# Tuning a minibinder against a stress-response A/B barrel protein

The binder covered a largely helical patch, together with parts of the neighbouring strands, on a stress-response A/B barrel domain-containing protein from Actinomycetes. All structures here were computed, and binding effects were predicted from them rather than measured.

Target sequence: MIRHIVLFKFADRSPRAAAEQVETLRSALQPLAASVPGVLGLRVSADTTSIATHWDAALETEHASWEDLAAYQAHPEHRRAVEAIDAVVAERAVVDYEVT

Starting binder, 94 residues: SNESEAERRARERRIAEEIVRRFERNLPGEFRGLADPARRAAERAGATNAGEALVALMRFVDRFIAANGSVSPDQARRLRRVVPQLMHEYGYDI

A model of the two together, with the target as the first chain:
């Protein structure tokens, strides 16, 4: 099993923009759990601490194989989702690893 | 831009072919013999764009490792890195 983790830092980090930007991520990314074959799990979560040095949100996905992760990342619906979040994401960090 | 649909498809096919050549060049030395089989696997999959080529090559790698139990964990890790690195370079990183 492959776990794919993406951390996001929002373009607008003011408290009044936080909820809208999280909703933008969730609206774009959450549907991929159903629309992309081979996604075993998908979660979008916001940082709840408001600590300035923390990242703002996380995406976690699970896949049966490296091929299934590659198919997810190349899927047209995923590419549309990435385009939809582009305006709200300033930075991202990615970790991919095998889970036994 | 003023690119026609036919021109776009031709460009996409050229990118897919380039990805296959880059995969071949980036194979670990002990796996250089996989270059021709991998290229044929991408051709059989009908890959006509970057995403299709990347997926076909990752499938080929996964199947090769599964079929060859003598591949060590370190060898498998080195072989498995090739497609993800190309995916990153071609913008498939999220």
């Amino acid at each position: 099993m492959i776990r794919h983790i993406v951390l996001f830092k929002f373009a607008d980090r003011s408290p009044r923009a936080a909820a809208e930007q999280v909703e933008t991520l969730r609206s774009a990314l959450q549907p991929l759990a159903a629309s992309v074959p081979g996604v075993l799990g998908l979660r979008v979560s916001a940082d709840t601490t408001s600590i300035a040095t923390h990242w703002d949100a996380a995406l976690e996905t699970e896949h049966a194989s490296w091929e299934d992760l590659a198919a997810y990342q190349a899927h047209p619906e995923h590419r549309r989702a990435v385009e939809a979040i582009d305006a709200v994401v300033a930075e991202r960090a990615v970790v991919d690893y095998e889970v036994t | 831009s003023n690119e026609s649909e036919a021109e776009r498809r031709a460009r996409e096919r050229r990118i897919a072919e380039e990805i296959v050549r880059r995969f071949e060049r980036n194979l670990p030395g002990e796996f250089r013999g996989l270059a021709d089989p991998a290229r044929r696997a991408a051709e059989r999959a009908g890959a006509t764009n970057a995403g299709e080529a990347l997926v076909a090559l990752m499938r080929f790698v996964d199947r090769f490792i599964a079929a060859n139990g003598s591949v060590s964990p370190d060898q498998a890790r080195r072989l498995r890195r090739v497609v993800p690195q190309l995916m990153h370079e071609y913008g498939y990183d999220i």

The binder's third helix laid V55 against target A70 and A71, and M58 against target W66, E67 and A70. Binder R59 formed a salt bridge with that glutamate, while binder D62 hydrogen-bonded to its backbone despite their like charges.

From the fourth helix, R80 rested on target W66 and paired with target E98, and M87 met target A70 and Q73. In the binder's terminal loop, Y92 lay against target Q73, A74 and R79, with a backbone hydrogen bond to Q73. The last residue, I94, touched target V82 and R92 and made a backbone hydrogen bond to target H78.

This design was the first parent sequence, the running best on which candidates were built.

## 1. M to Q at position 58, R to M at position 80

The predicted affinity of this candidate came out about even with the parent sequence. Binder Q58 kept methionine's contacts with target W66, E67 and A70, plausibly because the two have similar reach. Binder M80 stayed on target W66 but lost the salt bridge to E98, which therefore seemed dispensable here. Neither mutation was kept.

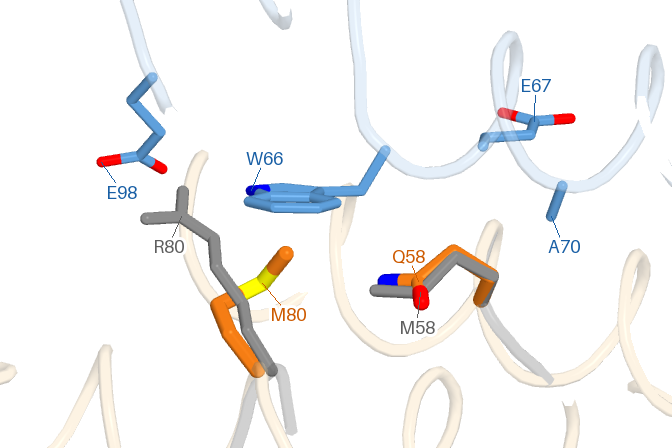
M to Q at position 58 and R to M at position 80, with old side chains gray, new ones orange, and target W66, E67, A70 and E98 blue. In every panel, a dashed line is a polar contact in that particular model; the discussion ignores those that don't recur across predictions.

## 2. V to F at position 55, R to K at position 80

What these mutations did to predicted binding was weaken it. The pose shifted: binder F55 met target A70 and A74 instead of A70 and A71, K80 had no lasting contact, and M58 lost its packing. New contacts, including a salt bridge from binder D93 to target R92, did not make up the difference. The ring may have been too bulky for valine's place, though the lysine could also have contributed.

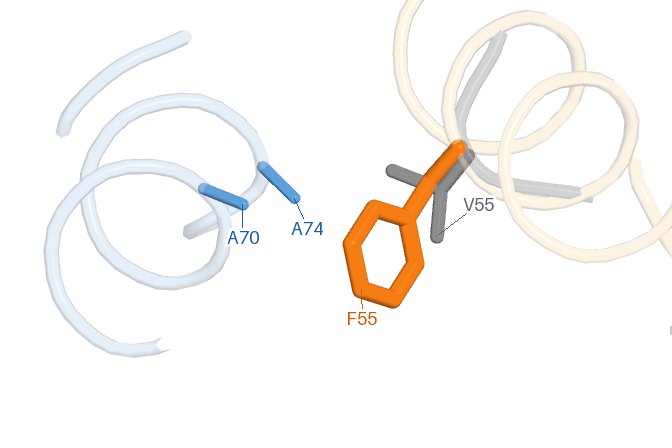
V to F at position 55 beside target A70 and A74, with the old binder laid onto the new pose.

## 3. Y to K at position 92, D to Y at position 93

This form of the binder was predicted to grip the target far less tightly. It could not be placed reliably, so its contacts were unknown. Binder D93 had only grazed the target, whereas Y92 had covered target Q73, A74 and R79. Losing that ring was a plausible cost, but could not be separated from adding one next door.

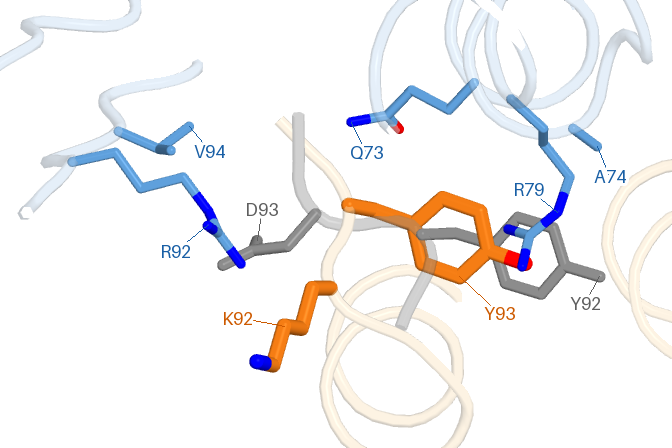
Y to K at position 92 and D to Y at position 93, laid onto the earlier pose near target Q73, A74, R79, R92 and V94.

## 4. M to S at position 58, D to N at position 62

With these mutations in its third helix, the binder was expected to bind less strongly. S58 only brushed target W66, E67 and A70, probably being too short to fill methionine's space, and N62 lost the hydrogen bond to the backbone of target E67. Either loss could have mattered, and a new salt bridge between binder D93 and target R92 did not compensate.

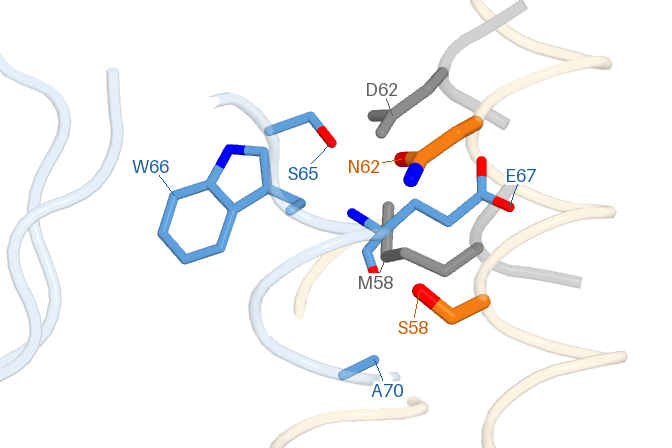
M to S at position 58 and D to N at position 62, with target S65, W66, E67 and A70.

## 5. P to E at position 37, I to V at position 94

The computed verdict on binding was roughly steady. Position 37, in the binder's second helix, had no persistent target contact with either residue. Binder V94 still reached target V82 and R92, and its backbone bonded to target H4 as well as H78. A slightly smaller terminal side chain seemed adequate, but the parent sequence stayed.

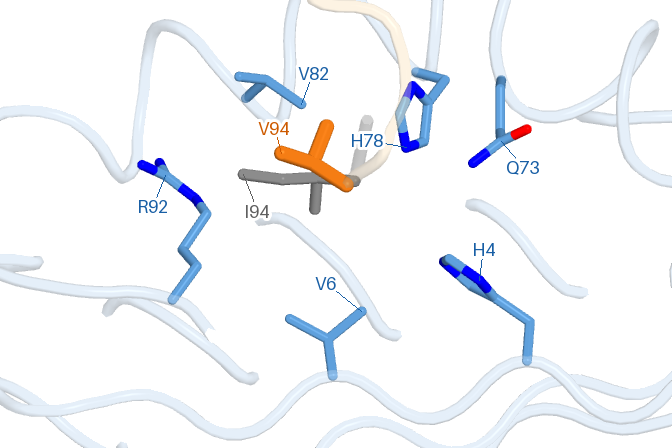
I to V at position 94 among target H4, V6, Q73, H78, V82 and R92.

## 6. G to M at position 51, Y to L at position 92

Predicted binding after these mutations was greatly reduced, and no dependable pose emerged. G51, in the binder's third helix, had just skimmed target A74, so there may have been little room for a side chain. Leucine also removed the flat ring that had lain against that same alanine. Either could have been responsible.

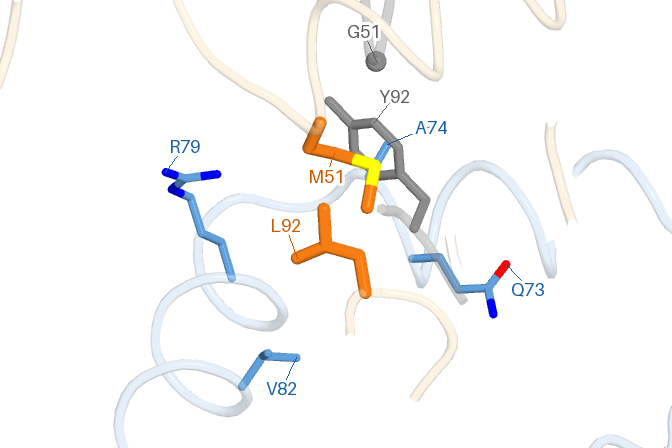
Y to L at position 92 and G to M at position 51, with target Q73, A74, R79 and V82.

## 7. R to K at position 59, I to M at position 94

Set against the parent sequence, this candidate's modelled affinity came out about level. Binder K59 still leaned on target E67, though without the salt bridge. Binder M94 retained target V82 and R92 and added a backbone bond to H4, while binder D93 came near the like-charged target D96. Small gains and losses may have cancelled, and neither mutation went forward.

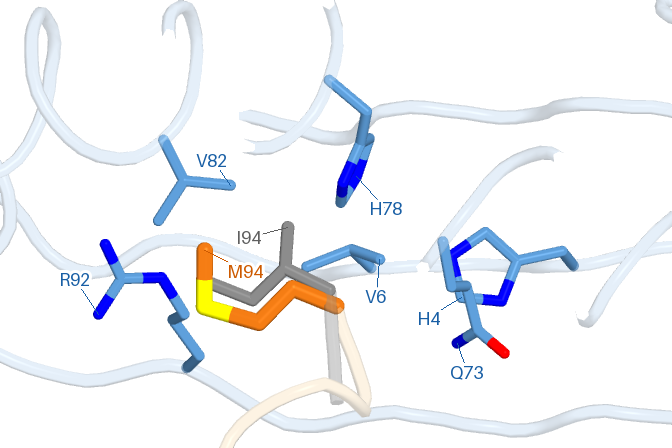
I to M at position 94 among target H4, V6, Q73, H78, V82 and R92.

## 8. Y to D at position 92, I to V at position 94

The predicted effect of this pair was to weaken binding. Binder D92 hardly reached the target, giving up tyrosine's packing, although binder V94 added target F8 and H4 and binder D93 gained a backbone bond to target Q73. Since the valine had been tolerated in candidate 5, the short, charged aspartate was the likelier cause.

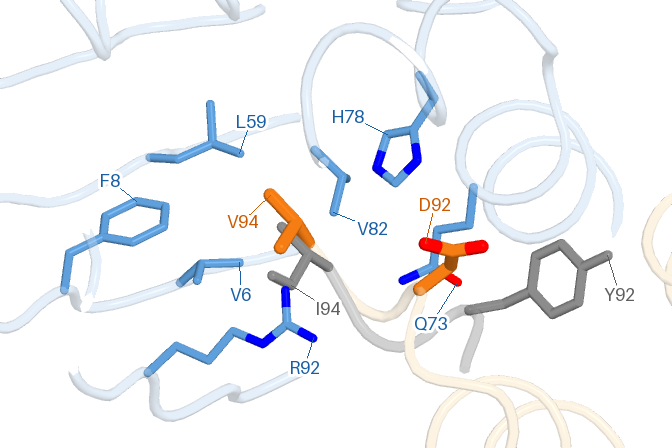
I to V at position 94 and Y to D at position 92, with target F8, Q73, H78, V82 and R92.

## 9. M to V at position 58, D to W at position 93

This form was modelled as holding the target about as tightly as the parent sequence, which it did not replace. Binder V58 preserved the contacts with target W66, E67 and A70, suggesting that a compact hydrophobic group could serve where serine had fallen short. Binder W93 settled against target R92 and V94 without evident net benefit.

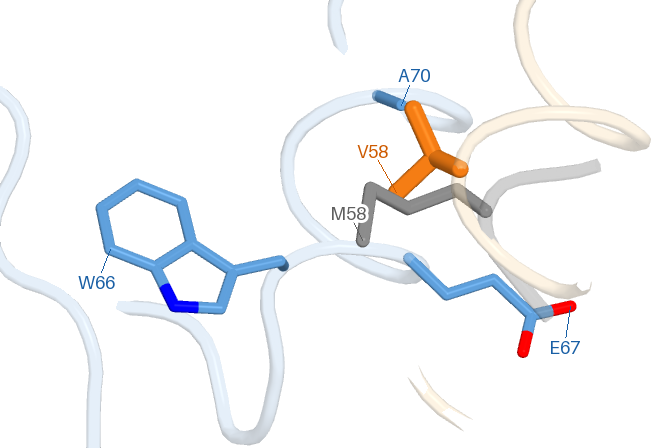
M to V at position 58 against target W66, E67 and A70.

## 10. M to L at position 87, I to G at position 94

Mutated this way, the binder was expected to bind about as strongly as before. L87 kept target A70 but lost Q73, and binder Y92 lost its backbone bond to that glutamine. Binder G94 gave up the side-chain packing yet made backbone bonds to target H4 and H78, suggesting that the terminus needed little beyond its main chain. The parent sequence was retained.

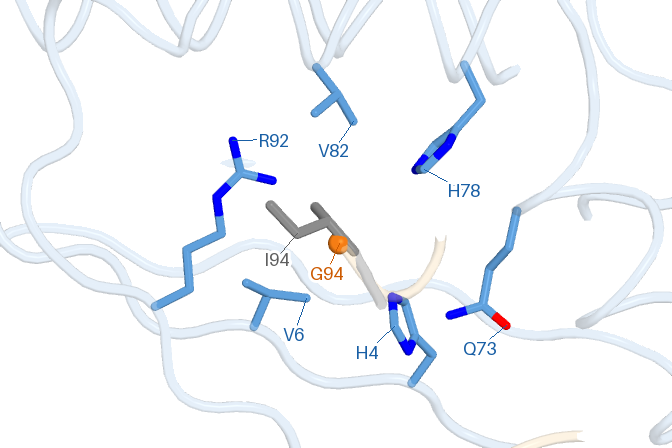
I to G at position 94 among target H4, V6, Q73, H78, V82 and R92.

## 11. G to V at position 51, D to Y at position 93

The verdict on this pair was much worse predicted binding. Both original residues had touched the target only lightly, and the candidate gave no trustworthy pose to explain the drop. A branched side chain might have crowded target A74, but the tyrosine, shared with candidate 3, was also suspect, even though tryptophan had been tolerated there.

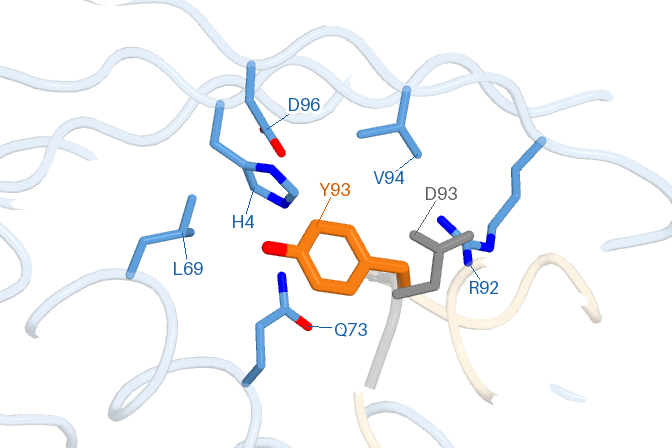
D to Y at position 93 near target H4, L69, Q73, R92, V94 and D96.

## 12. V to P at position 82, Y to F at position 92

Binding after these mutations was predicted to improve, and both entered the parent sequence. Binder F92 kept its ring on target A74 and R79 but let go of Q73. P82, in the fourth helix, made no sustained target contact, like the valine before it, while binder D62 gained a bond to the backbone of target W66. Removing the hydroxyl may have suited the nonpolar contact, or proline may have adjusted the helix.

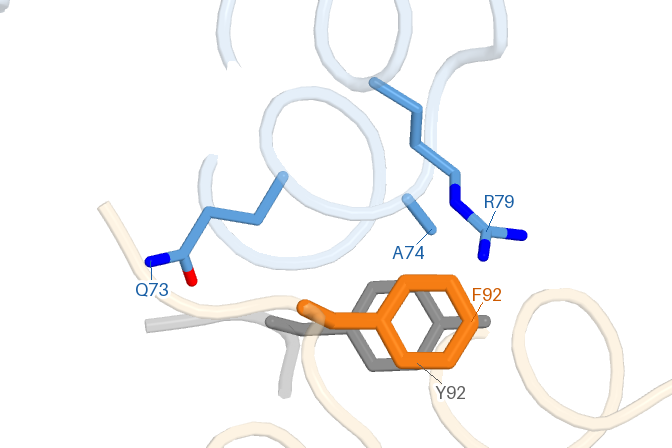
Y to F at position 92 against target Q73, A74 and R79.

## 13. D to W at position 62, M to W at position 87

This candidate's computed affinity fell far behind that of the new parent sequence, with no credible placement on the target. Tryptophan lacked the carboxylate with which binder D62 had engaged the backbone of target W66 and E67. At position 87, a rigid indole may not have fitted where flexible methionine had met target A70 and Q73.

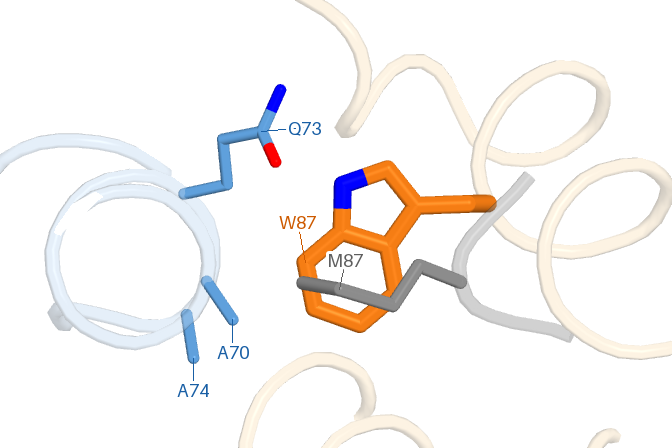
M to W at position 87 beside target A70, Q73 and A74.

## 14. D to E at position 62, F to Y at position 92

What this pair did was weaken modelled binding. Binder E62 rested on target W66 but lost aspartate's hydrogen bonds to the target backbone, while Y92 again covered target Q73 alongside A74 and R79. The longer acid may have fitted less well, or the restored hydroxyl may have carried a cost.

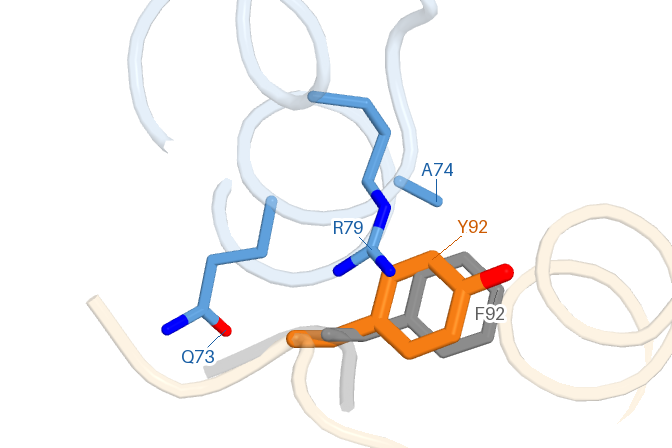
F to Y at position 92 against target Q73, A74 and R79.

## 15. F to I at position 92, I to V at position 94

This version was predicted to hold the target less tightly. Binder I92 left target A74 and R79, and binder V94 kept target F8, V82 and H78 but lost V6 and R92. Although binder V55 and D93 gained contacts, D62 lost its bond to target W66 and R80 its salt bridge to target E98. Hydrophobicity alone seemed a poor substitute for a ring at position 92.

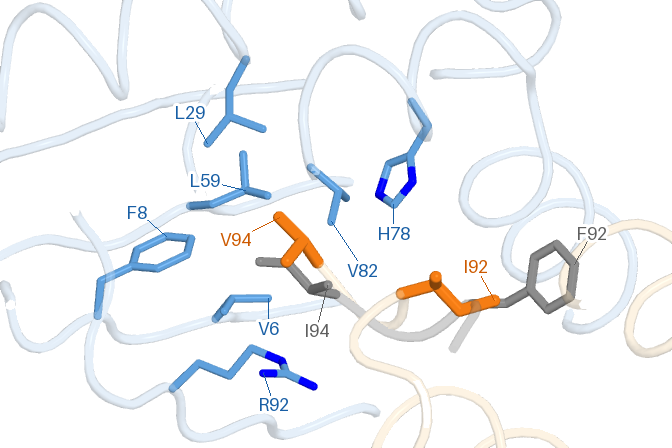
I to V at position 94 and F to I at position 92, with target V6, F8, H78, V82 and R92.

## 16. G to N at position 51, R to L at position 59

Given these mutations, the binder was expected to bind far less strongly, and its position on the target was uncertain. Leucine could not replace arginine's salt bridge to target E67, but candidate 7 had lost that bridge without obvious harm. Every replacement of binder G51 had accompanied a large drop, pointing to crowding near target A74, though none was tested alone.

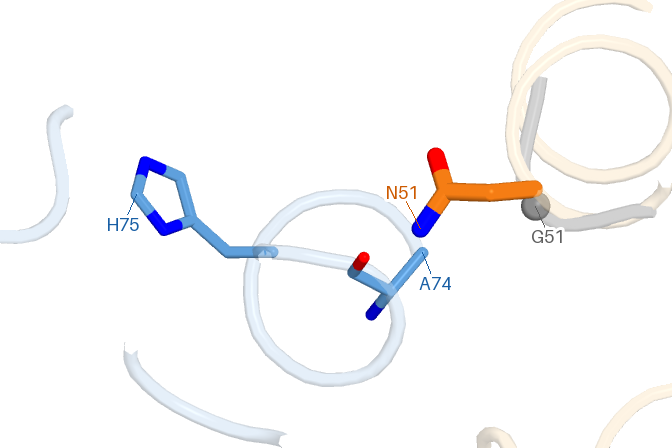
G to N at position 51, laid onto the earlier pose beside target A74 and H75.

## 17. R to I at position 80, M to L at position 87

The predicted verdict on these fourth-helix mutations was poorer binding. Binder I80 stayed on target W66 without the salt bridge to E98, and L87 kept target A70 without Q73, although binder F92 regained that glutamine. Similar losses had been tolerated separately in candidates 1 and 10, so their costs may have added up, or mattered more in this parent sequence.

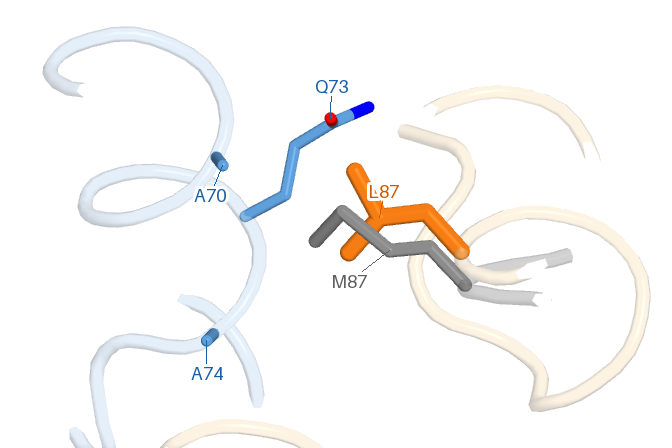
M to L at position 87 beside target A70, Q73 and A74.

## 18. T to A at position 48, P to L at position 84

Computed binding improved after these mutations, and both were carried forward. Binder L84 reached from the fourth helix onto target W66, where proline had made no stable contact, and binder F92 recovered the backbone bond to target Q73. Loop position 48 engaged the target neither before nor after. Hydrophobic cover for the tryptophan was the simplest explanation, though an indirect contribution from alanine remained possible.

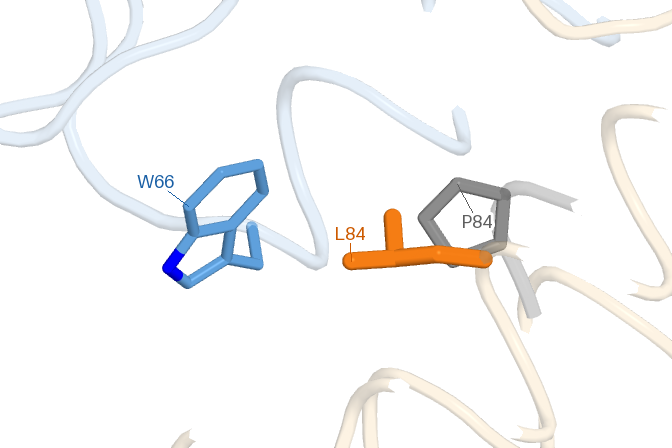
P to L at position 84 beside target W66.

## 19. D to E at position 62, R to Y at position 80

Against the updated parent sequence, this candidate's predicted affinity came out behind. Binder E62 kept the backbone bonds to target W66 and E67 and added packing, still close to E67's negative charge. Binder Y80 lay on target W66 but lost the salt bridge to E98, while the terminal loop gained contacts. These changes did not clearly explain the decline, although glutamate had also accompanied one in candidate 14.

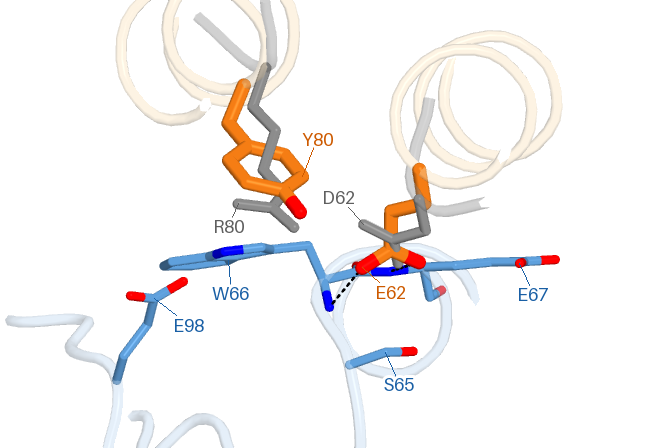
D to E at position 62 and R to Y at position 80, with target S65, W66, E67 and E98.

## The resulting design

Candidate 18 was the best overall, with a confidently modelled interface and far better predicted binding than the start. It carried T to A at position 48, V to P at position 82, P to L at position 84 and Y to F at position 92.

Final binder: SNESEAERRARERRIAEEIVRRFERNLPGEFRGLADPARRAAERAGAANAGEALVALMRFVDRFIAANGSVSPDQARRLRRPVLQLMHEYGFDI

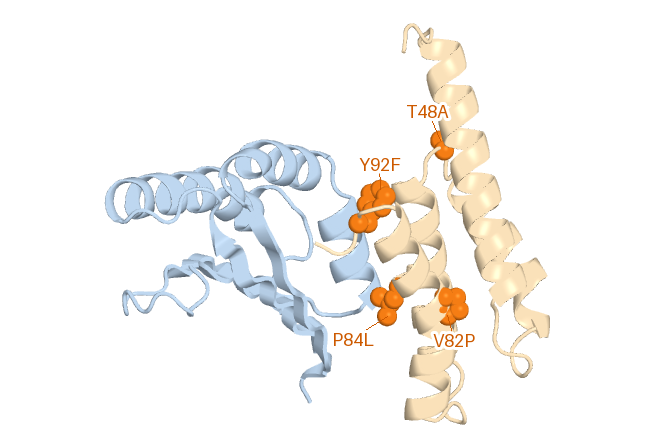
The final complex, with the target pale blue, the binder pale orange and side chains that differ from the start as orange spheres.

## What this target wants from a binder

The predictions favored close packing around target W66 and A70, supplied by binder V55, M58, R80, L84 and M87. Glutamine and valine also served at position 58. Aspartate was preferred at binder position 62, facing the backbone of target W66 and E67, since every candidate replacing it fell behind. Arginines at binder positions 59 and 80 complemented target E67 and E98, although each salt bridge could be lost in some settings.

In the binder's terminal loop, the predictions favored an aromatic ring at position 92 against target A74 and R79, with phenylalanine in the best design. Position 94 was permissive, keeping its backbone bond to target H78 even as glycine.

They argued against replacing binder G51, removing the ring at 92, shrinking 58 to serine, putting tyrosine at 93, or adding large aromatics at 55, 62 or 87. Because mutations always came in pairs, each of these preferences remained an inference.